# Mutating a nanobody against a Chengkuizengella DUF1572 protein

The starting design was a 114-residue nanobody (VHH) modelled against a largely helical surface of a DUF1572 domain-containing protein from Chengkuizengella. All structures were computer models, and all effects on binding were predicted from them rather than measured.

Target sequence: MGKHYLETVIQNFEGLKSLGERAIIQVDESHINFSENENSNSVSIIVKHLHGNMKSRWEHFLEVDGESSGRNRDSEFEGSIHTKEELFSIWNEGWDFVFNAIHNLEENDLNKIITIRSQPLTVIQAIQRQVSHYSYHVGQIVYLSKLLSSSWDSLSIPKGKSKEFNKRMMNKNT

Starting nanobody: QVQLQESGGGLVQAGGSLRLSCAASGSDIEDDVVGWYRQAPGKQREFVAISLKSKTLYAGSVKGRFTISRDNAKNTVYLQMNSLEPEDTAVYYCNVDEFGRLYWGQGTQVTVSA

Backbone model:
Amino acid sequence: MGKHYLETVIQNFEGLKSLGERAIIQVDESHINFSENENSNSVSIIVKHLHGNMKSRWEHFLEVDGESSGRNRDSEFEGSIHTKEELFSIWNEGWDFVFNAIHNLEENDLNKIITIRSQPLTVIQAIQRQVSHYSYHVGQIVYLSKLLSSSWDSLSIPKGKSKEFNKRMMNKNT
Amino acid sequence: QVQLQESGGGLVQAGGSLRLSCAASGSDIEDDVVGWYRQAPGKQREFVAISLKSKTLYAGSVKGRFTISRDNAKNTVYLQMNSLEPEDTAVYYCNVDEFGRLYWGQGTQVTVSA
Repeated sequence: MGKHYLETVIQNFEGLKSLGERAIIQVDESHINFSENENSNSVSIIVKHLHGNMKSRWEHFLEVDGESSGRNRDSEFEGSIHTKEELFSIWNEGWDFVFNAIHNLEENDLNKIITIRSQPLTVIQAIQRQVSHYSYHVGQIVYLSKLLSSSWDSLSIPKGKSKEFNKRMMNKNT
Repeated sequence: QVQLQESGGGLVQAGGSLRLSCAASGSDIEDDVVGWYRQAPGKQREFVAISLKSKTLYAGSVKGRFTISRDNAKNTVYLQMNSLEPEDTAVYYCNVDEFGRLYWGQGTQVTVSA
């Protein structure tokens, strides 16, 4: 069912956006540009990369190639974001590109063919590609934010508590 | 599960103040991320402020003018809005993120006249 698929994807993107926000609010502002070494990206760089990808993939994506000529990949990995307010502004603008596009889709659009770097794919395949890509980077943001925060409030069931929860459910049946 | 009821919106002249309230029921929100978002006509819902315990973050457009706070004893979230501008006109939504489960209020209208 194409309508249900679109609703599910919107919920997935909302969850990913929310998860990243909950992680970023906890990172110390002095560490948003920190990277461990030359091979790793800071939280700020990952957010800039996501913003560039989101703009490139979603603006007019039914009409133009998903690797648009306006994207500057090198600038996504350069420079600094100075405040968490700037970071959140870039984060929200990126997601606005995503939601503007996905909310305008109808189920009849799902089987249309688009391109990314001249490679053809269906709208469904393009959406799923971005679900995977954003999940990967949001996972990186969560990991780095937890590593780089002076205090951390869990985003899920606290570490080490899953077995205790399961035992409680079993015991109520005895 | 969590139910949210916003109040405190209304019409105010530019430069004025309003205080929004969001009463939560159904679950204690002390450990949740809480926030305020707004949607102006023809625009996407945008971030205004969020809070996790003592940590807060504001949109740049409202920083210094708006203050998010909460009273855990009343299970209530507040947004104090000072120095209001016509550009602040929107429906304001309360949000609670209970460990990935998102709850939204129905919204309260804020209108700032010139």

Residues are numbered sequentially along each chain, not by an antibody scheme. In CDR2, the nanobody's Ile50, Leu52, Lys55 and Leu57 gathered around target Ile25, while its Lys53 paired with target Asp153. Framework Phe47 rested on target Phe88, and framework Lys63 formed a salt bridge with target Glu85. In CDR3, Asp97 hydrogen-bonded to target Ser18, and Phe99 lay against the target loop from Ser154 to Ser156.

Each candidate was made from the incumbent, the best design so far, and compared with it. Mutations always refer to the nanobody.

## p.Tyr58Trp

The p.Tyr58Trp candidate scored level with the starting design, which remained the incumbent. Either aromatic side chain at this CDR2 position only grazed target Glu85, so the larger ring found no new surface. The pose shifted, and nanobody Lys63 lost its salt bridge to that glutamate.

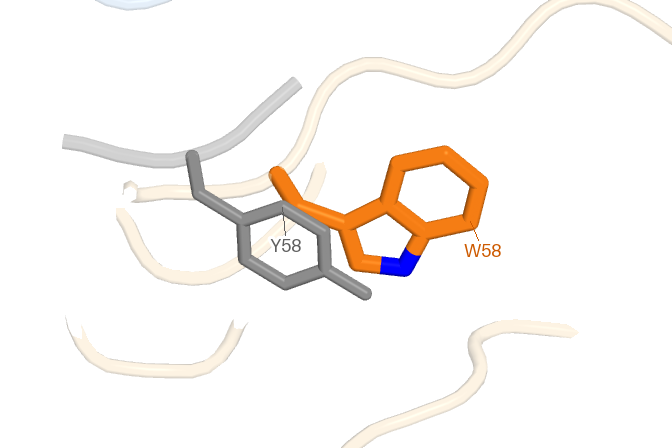
Close-up of p.Tyr58Trp, with the old side chain gray and the new one orange; target residues, blue in these views, are too distant to appear. Only one of the repeated predictions is pictured each time, with dashes for its possible hydrogen bonds; the description keeps to bonds found in a majority of the models.

## p.Val33Gln + p.Lys53Arg

Combining p.Val33Gln + p.Lys53Arg left predicted binding about the same. Gln33 in CDR1 lay against target Arg22 as valine had, and Arg53 kept the positive charge that paired with target Asp153. A new hydrogen bond from nanobody Ser27 to target Lys172 brought no evident advantage.

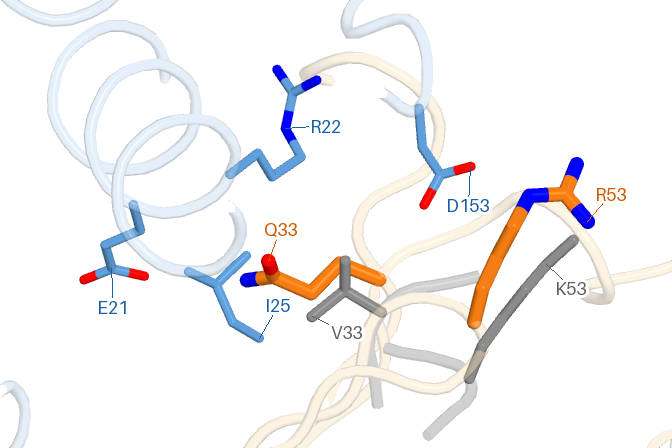
p.Val33Gln + p.Lys53Arg with target Glu21, Arg22, Ile25 and Asp153.

## p.Leu57Asn + p.Phe99Leu

With p.Leu57Asn + p.Phe99Leu, the nanobody was predicted to bind worse and could not be placed reliably. Leu57 had contacted target Ile25, Lys84, Glu85 and Phe88, a partly hydrophobic patch that a polar amide may suit poorly. However, the ring beside target Leu155 disappeared too, so neither mutation could be blamed alone.

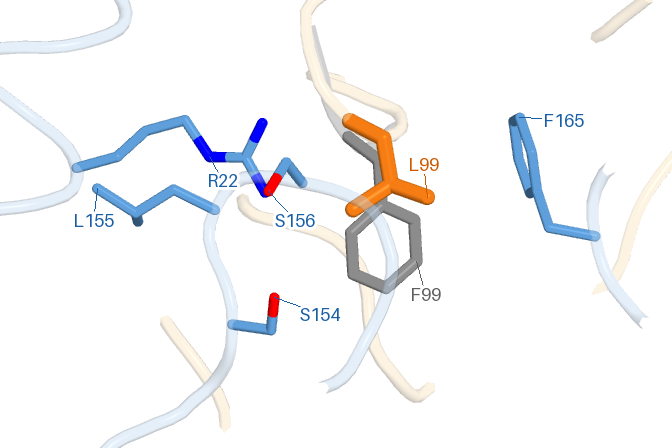
p.Phe99Leu with target Arg22, Ser154, Leu155, Ser156 and Phe165.

## p.Ile50Asn

The mutation p.Ile50Asn scored neither above nor below the incumbent. Isoleucine had nestled against target Ile25 and Phe88, whereas asparagine scarcely reached them. In a shifted pose, nanobody Lys55 traded a hydrogen bond to target Ser151 for one to the backbone of target Gln26, perhaps offsetting the lost packing.

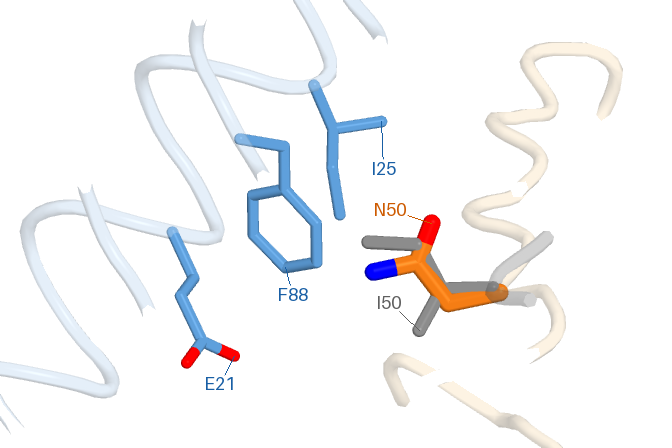
p.Ile50Asn with target Glu21, Ile25 and Phe88.

## p.Leu57Phe

Predicted binding was essentially unchanged by p.Leu57Phe. Of leucine's partners, the bulkier ring retained only target Ile25. The nanobody moved, losing the Lys53 salt bridge to target Asp153 but gaining hydrogen bonds to that aspartate through Ser54 and the Lys53 backbone. Gains and losses apparently balanced.

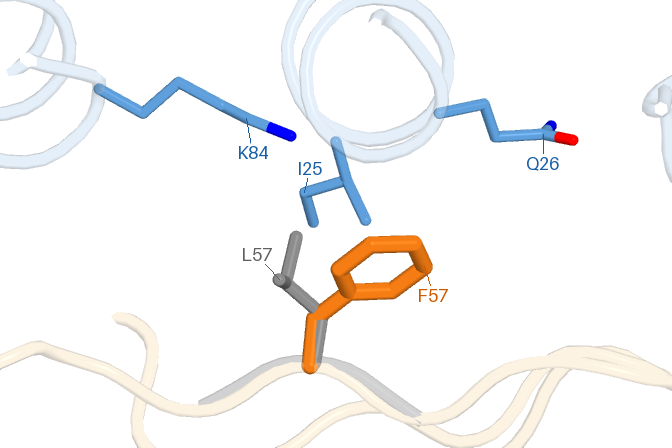
p.Leu57Phe with target Ile25, Gln26 and Lys84, the old binder superimposed on the new pose.

## p.Asp97Tyr + p.Phe99Asn

The pair p.Asp97Tyr + p.Phe99Asn was predicted to impair binding, and its pose was uncertain. It replaced both the small carboxylate that bonded to target Ser18 and the ring that covered the target's Leu155 loop. Tyrosine may have crowded the helix, but the two effects could not be separated.

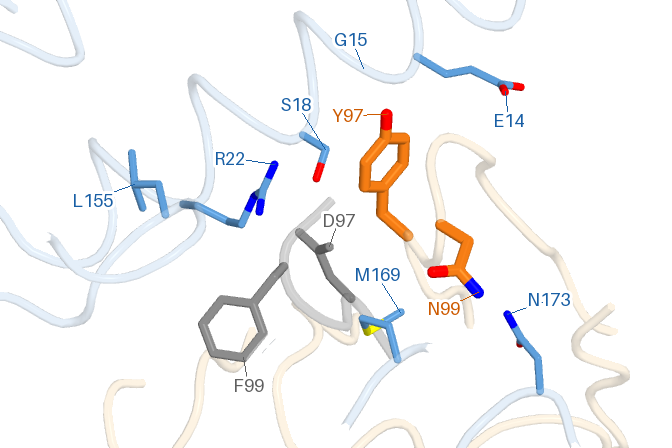
p.Asp97Tyr + p.Phe99Asn amid target residues including Ser18, Arg22 and Leu155.

## p.Leu52Gly + p.Lys55Arg + p.Leu57Met

Candidate p.Leu52Gly + p.Lys55Arg + p.Leu57Met scored below the incumbent and yielded no dependable model of the complex. All three original side chains had touched target Ile25. Arginine preserved charge and methionine preserved hydrophobicity, making glycine the likeliest, though unproven, cause: it removed the side chain covering target Ile25 and Gln26 and probably loosened CDR2.

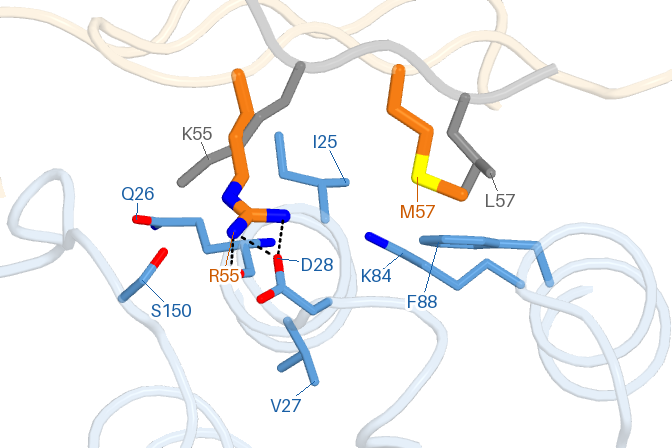
p.Lys55Arg + p.Leu57Met amid target residues including Ile25, Gln26, Lys84 and Phe88.

## p.Tyr58Asn

Introducing p.Tyr58Asn made no appreciable difference to predicted binding. The small amide brushed target Glu85 just as the ring had, and the salt bridge between nanobody Lys53 and target Asp153 lapsed without evident cost.

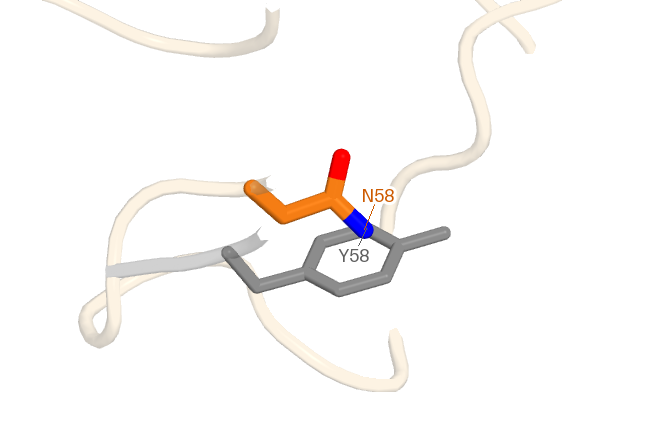
p.Tyr58Asn, with no target residue near enough to draw.

## p.Tyr58Lys

The p.Tyr58Lys candidate scored on a par with the incumbent. Despite its complementary charge, lysine only skimmed target Glu85 and formed no salt bridge. Aromatic, polar and charged replacements had all behaved alike, suggesting that position 58 was peripheral. The starting design still stood.

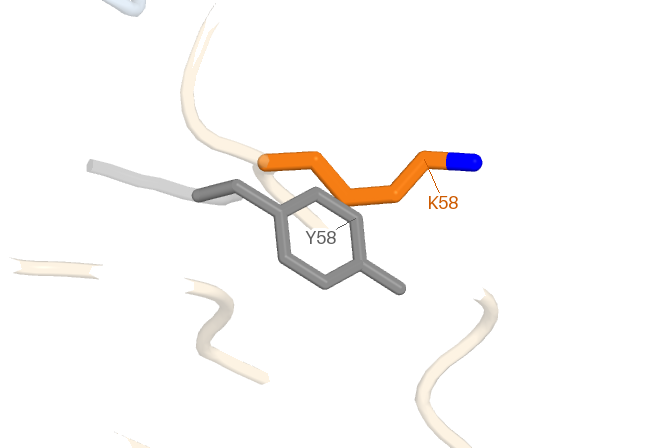
p.Tyr58Lys, with no target residue within drawing distance.

## p.Leu52Trp

With p.Leu52Trp, the nanobody was predicted to bind better, and this candidate became the incumbent. Tryptophan kept leucine's contacts with target Ile25 and Gln26 and added Arg22, Asp153 and Leu155. Its broad indole ring thus spanned helix and loop, plausibly explaining the gain.

The pose also shifted, bringing Asp28, Asp31 and Asp32 of CDR1 against target Lys161. Nanobody Lys55 gave up its hydrogen bonds to target Ser151 and took over from Lys53 in pairing with target Asp153.

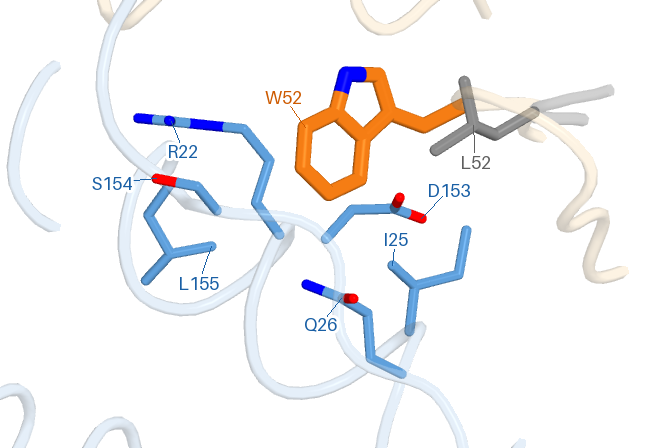
p.Leu52Trp amid target residues including Arg22, Ile25, Gln26, Asp153 and Leu155.

## p.Asp28Ser + p.Leu57Ile

Adding p.Asp28Ser + p.Leu57Ile gave a predicted tie, so neither was retained. Position 28 lost its backbone hydrogen bond to target Lys161, whose salt bridge passed from nanobody Asp32 to Asp31. Ile57 kept target Lys84 and Phe88 and exchanged Glu85 for the more hydrophobic Ile25.

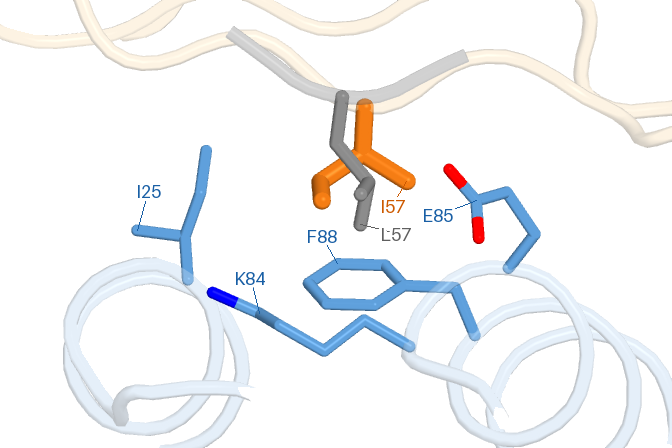
p.Leu57Ile with target Ile25, Lys84, Glu85 and Phe88.

## p.Lys55Arg + p.Leu57Ile + p.Phe99Thr

The combination p.Lys55Arg + p.Leu57Ile + p.Phe99Thr scored far above the incumbent and replaced it. Arg55 maintained the salt bridge to target Asp153 and added a hydrogen bond to target Gln26, as a guanidinium group's multiple donors allow. Ile57 again reached target Ile25. Phe99 had been lying against target Arg22, Ser156 to Pro158 and Lys161, whereas Thr99 had no persistent partner.

CDR1 released target Lys161, while the framework gained hydrogen bonds from Tyr37 to target Lys17 and Asn92, and from Gln44 to the backbone of target Glu93. Removing the ring may have let the framework settle against the helices, but no mutation was tested alone.

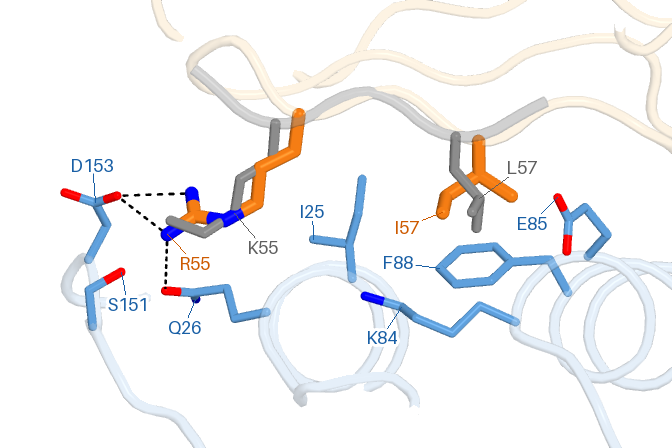
p.Lys55Arg + p.Leu57Ile amid target residues including Ile25, Gln26, Phe88 and Asp153.

## p.Ile50Tyr + p.Trp52Phe + p.Gly100Asp

Together, p.Ile50Tyr + p.Trp52Phe + p.Gly100Asp were predicted to impair binding severely, leaving no trustworthy pose. Tyrosine added bulk where isoleucine had met target Phe88, and phenylalanine shrank the ring between target Ile25 and Asp153. Aspartate put a negative charge where glycine had skirted target Glu14. Any of these could have contributed.

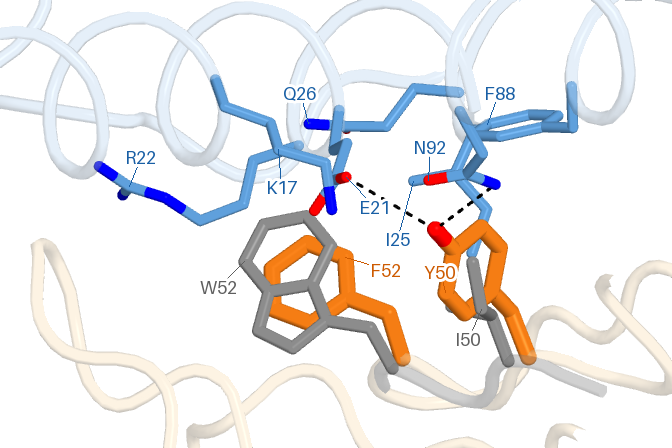
p.Trp52Phe + p.Ile50Tyr amid target residues including Arg22, Ile25, Gln26 and Phe88.

## p.Gly100Ser

On its own, p.Gly100Ser scored below the incumbent. Like glycine, serine at this CDR3 position made only glancing contact with target Gln11, Glu14 and Gly15. New polar contacts appeared, including a salt bridge from nanobody Arg45 to target Asp96, but Tyr37 and Gln44 lost hydrogen bonds to target Lys17 and Asp96, respectively. Even a small side chain may have disturbed the loop's approach to the helix.

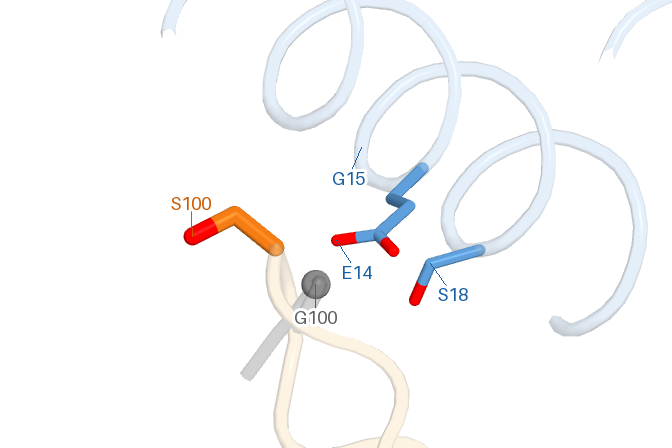
p.Gly100Ser with target Glu14, Gly15 and Ser18.

## p.Asp32Leu + p.Thr99Asn

The mutations p.Asp32Leu + p.Thr99Asn were predicted to improve binding, and both entered the incumbent. Neither aspartate nor leucine at position 32 engaged the target consistently, and Asn99 added only light contact with target Phe165 and Arg168. The contacts did not explain the gain. Asn99 was evidently acceptable here, although it had scored poorly alongside Tyr97.

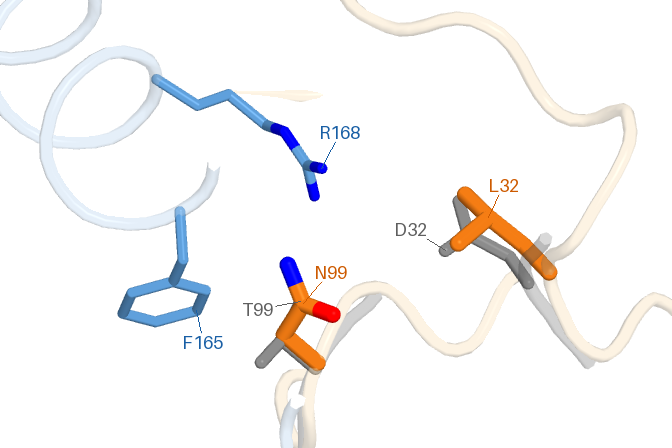
p.Thr99Asn + p.Asp32Leu with target Phe165 and Arg168.

## p.Trp52Phe

Tested alone, p.Trp52Phe was predicted to bind far worse and was discarded, with no reliable pose found. Phenylalanine is aromatic but may be unable to cover target Arg22, Ile25, Gln26 and Asp153 as indole did. This mutation could therefore have accounted for the earlier triple's decline. Since the smaller leucine had supported the starting pose, the dependence on tryptophan probably reflected shape and the surrounding mutations as well as size.

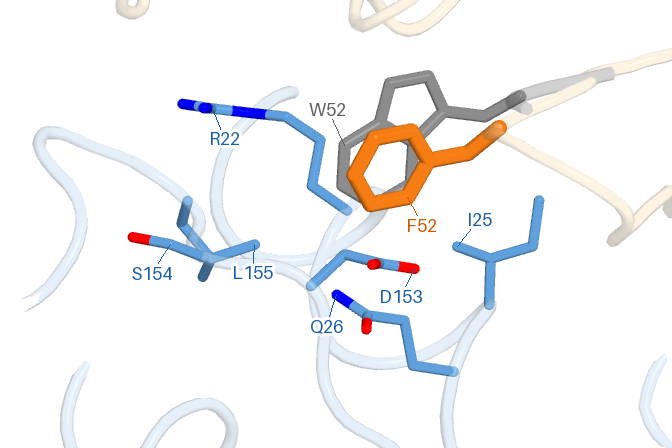
p.Trp52Phe amid target residues including Arg22, Ile25, Gln26 and Asp153.

## The final design and what the target favored

The best design carried p.Asp32Leu + p.Leu52Trp + p.Lys55Arg + p.Leu57Ile + p.Phe99Asn. It was predicted to bind far better than the start, and its interface was modelled with confidence.

Final nanobody: QVQLQESGGGLVQAGGSLRLSCAASGSDIEDLVVGWYRQAPGKQREFVAISWKSRTIYAGSVKGRFTISRDNAKNTVYLQMNSLEPEDTAVYYCNVDENGRLYWGQGTQVTVSA

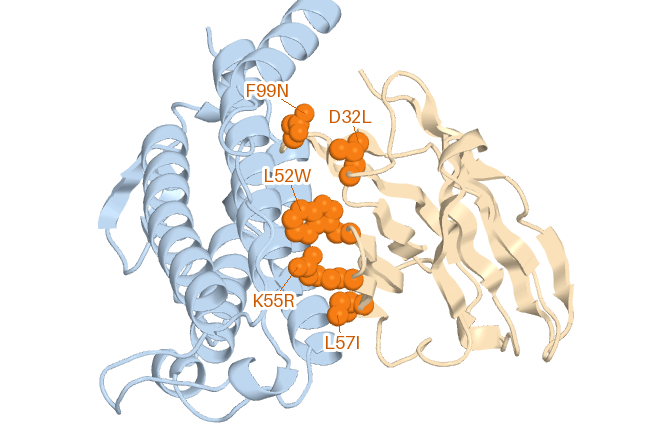
The final complex, with the target pale blue, the nanobody pale orange and side chains differing from the start as orange spheres.

The predictions most clearly favored tryptophan at nanobody position 52, covering target Arg22, Ile25, Gln26 and Asp153. With less certain individual credit, they favored Arg55 linking target Gln26 and Asp153, aliphatic Ile57 against target Ile25 and Phe88, and a small polar residue at 99. Position 58 tolerated every replacement tried.

Unmutated residues completed the modelled interface. Nanobody Phe47 and Ile50 covered target Phe88, Tyr37 and Gln44 supplied hydrogen bonds, and Lys63, Asp97, Glu98 and Arg101 paired with target Glu85, Arg22, Lys172 and Glu14, respectively. Gly100 lay close enough for a backbone hydrogen bond to target Gly15. The predictions argued against adding a side chain at 100, against phenylalanine at 52 and, more tentatively, against glycine at 52, asparagine at 57 or tyrosine at 97.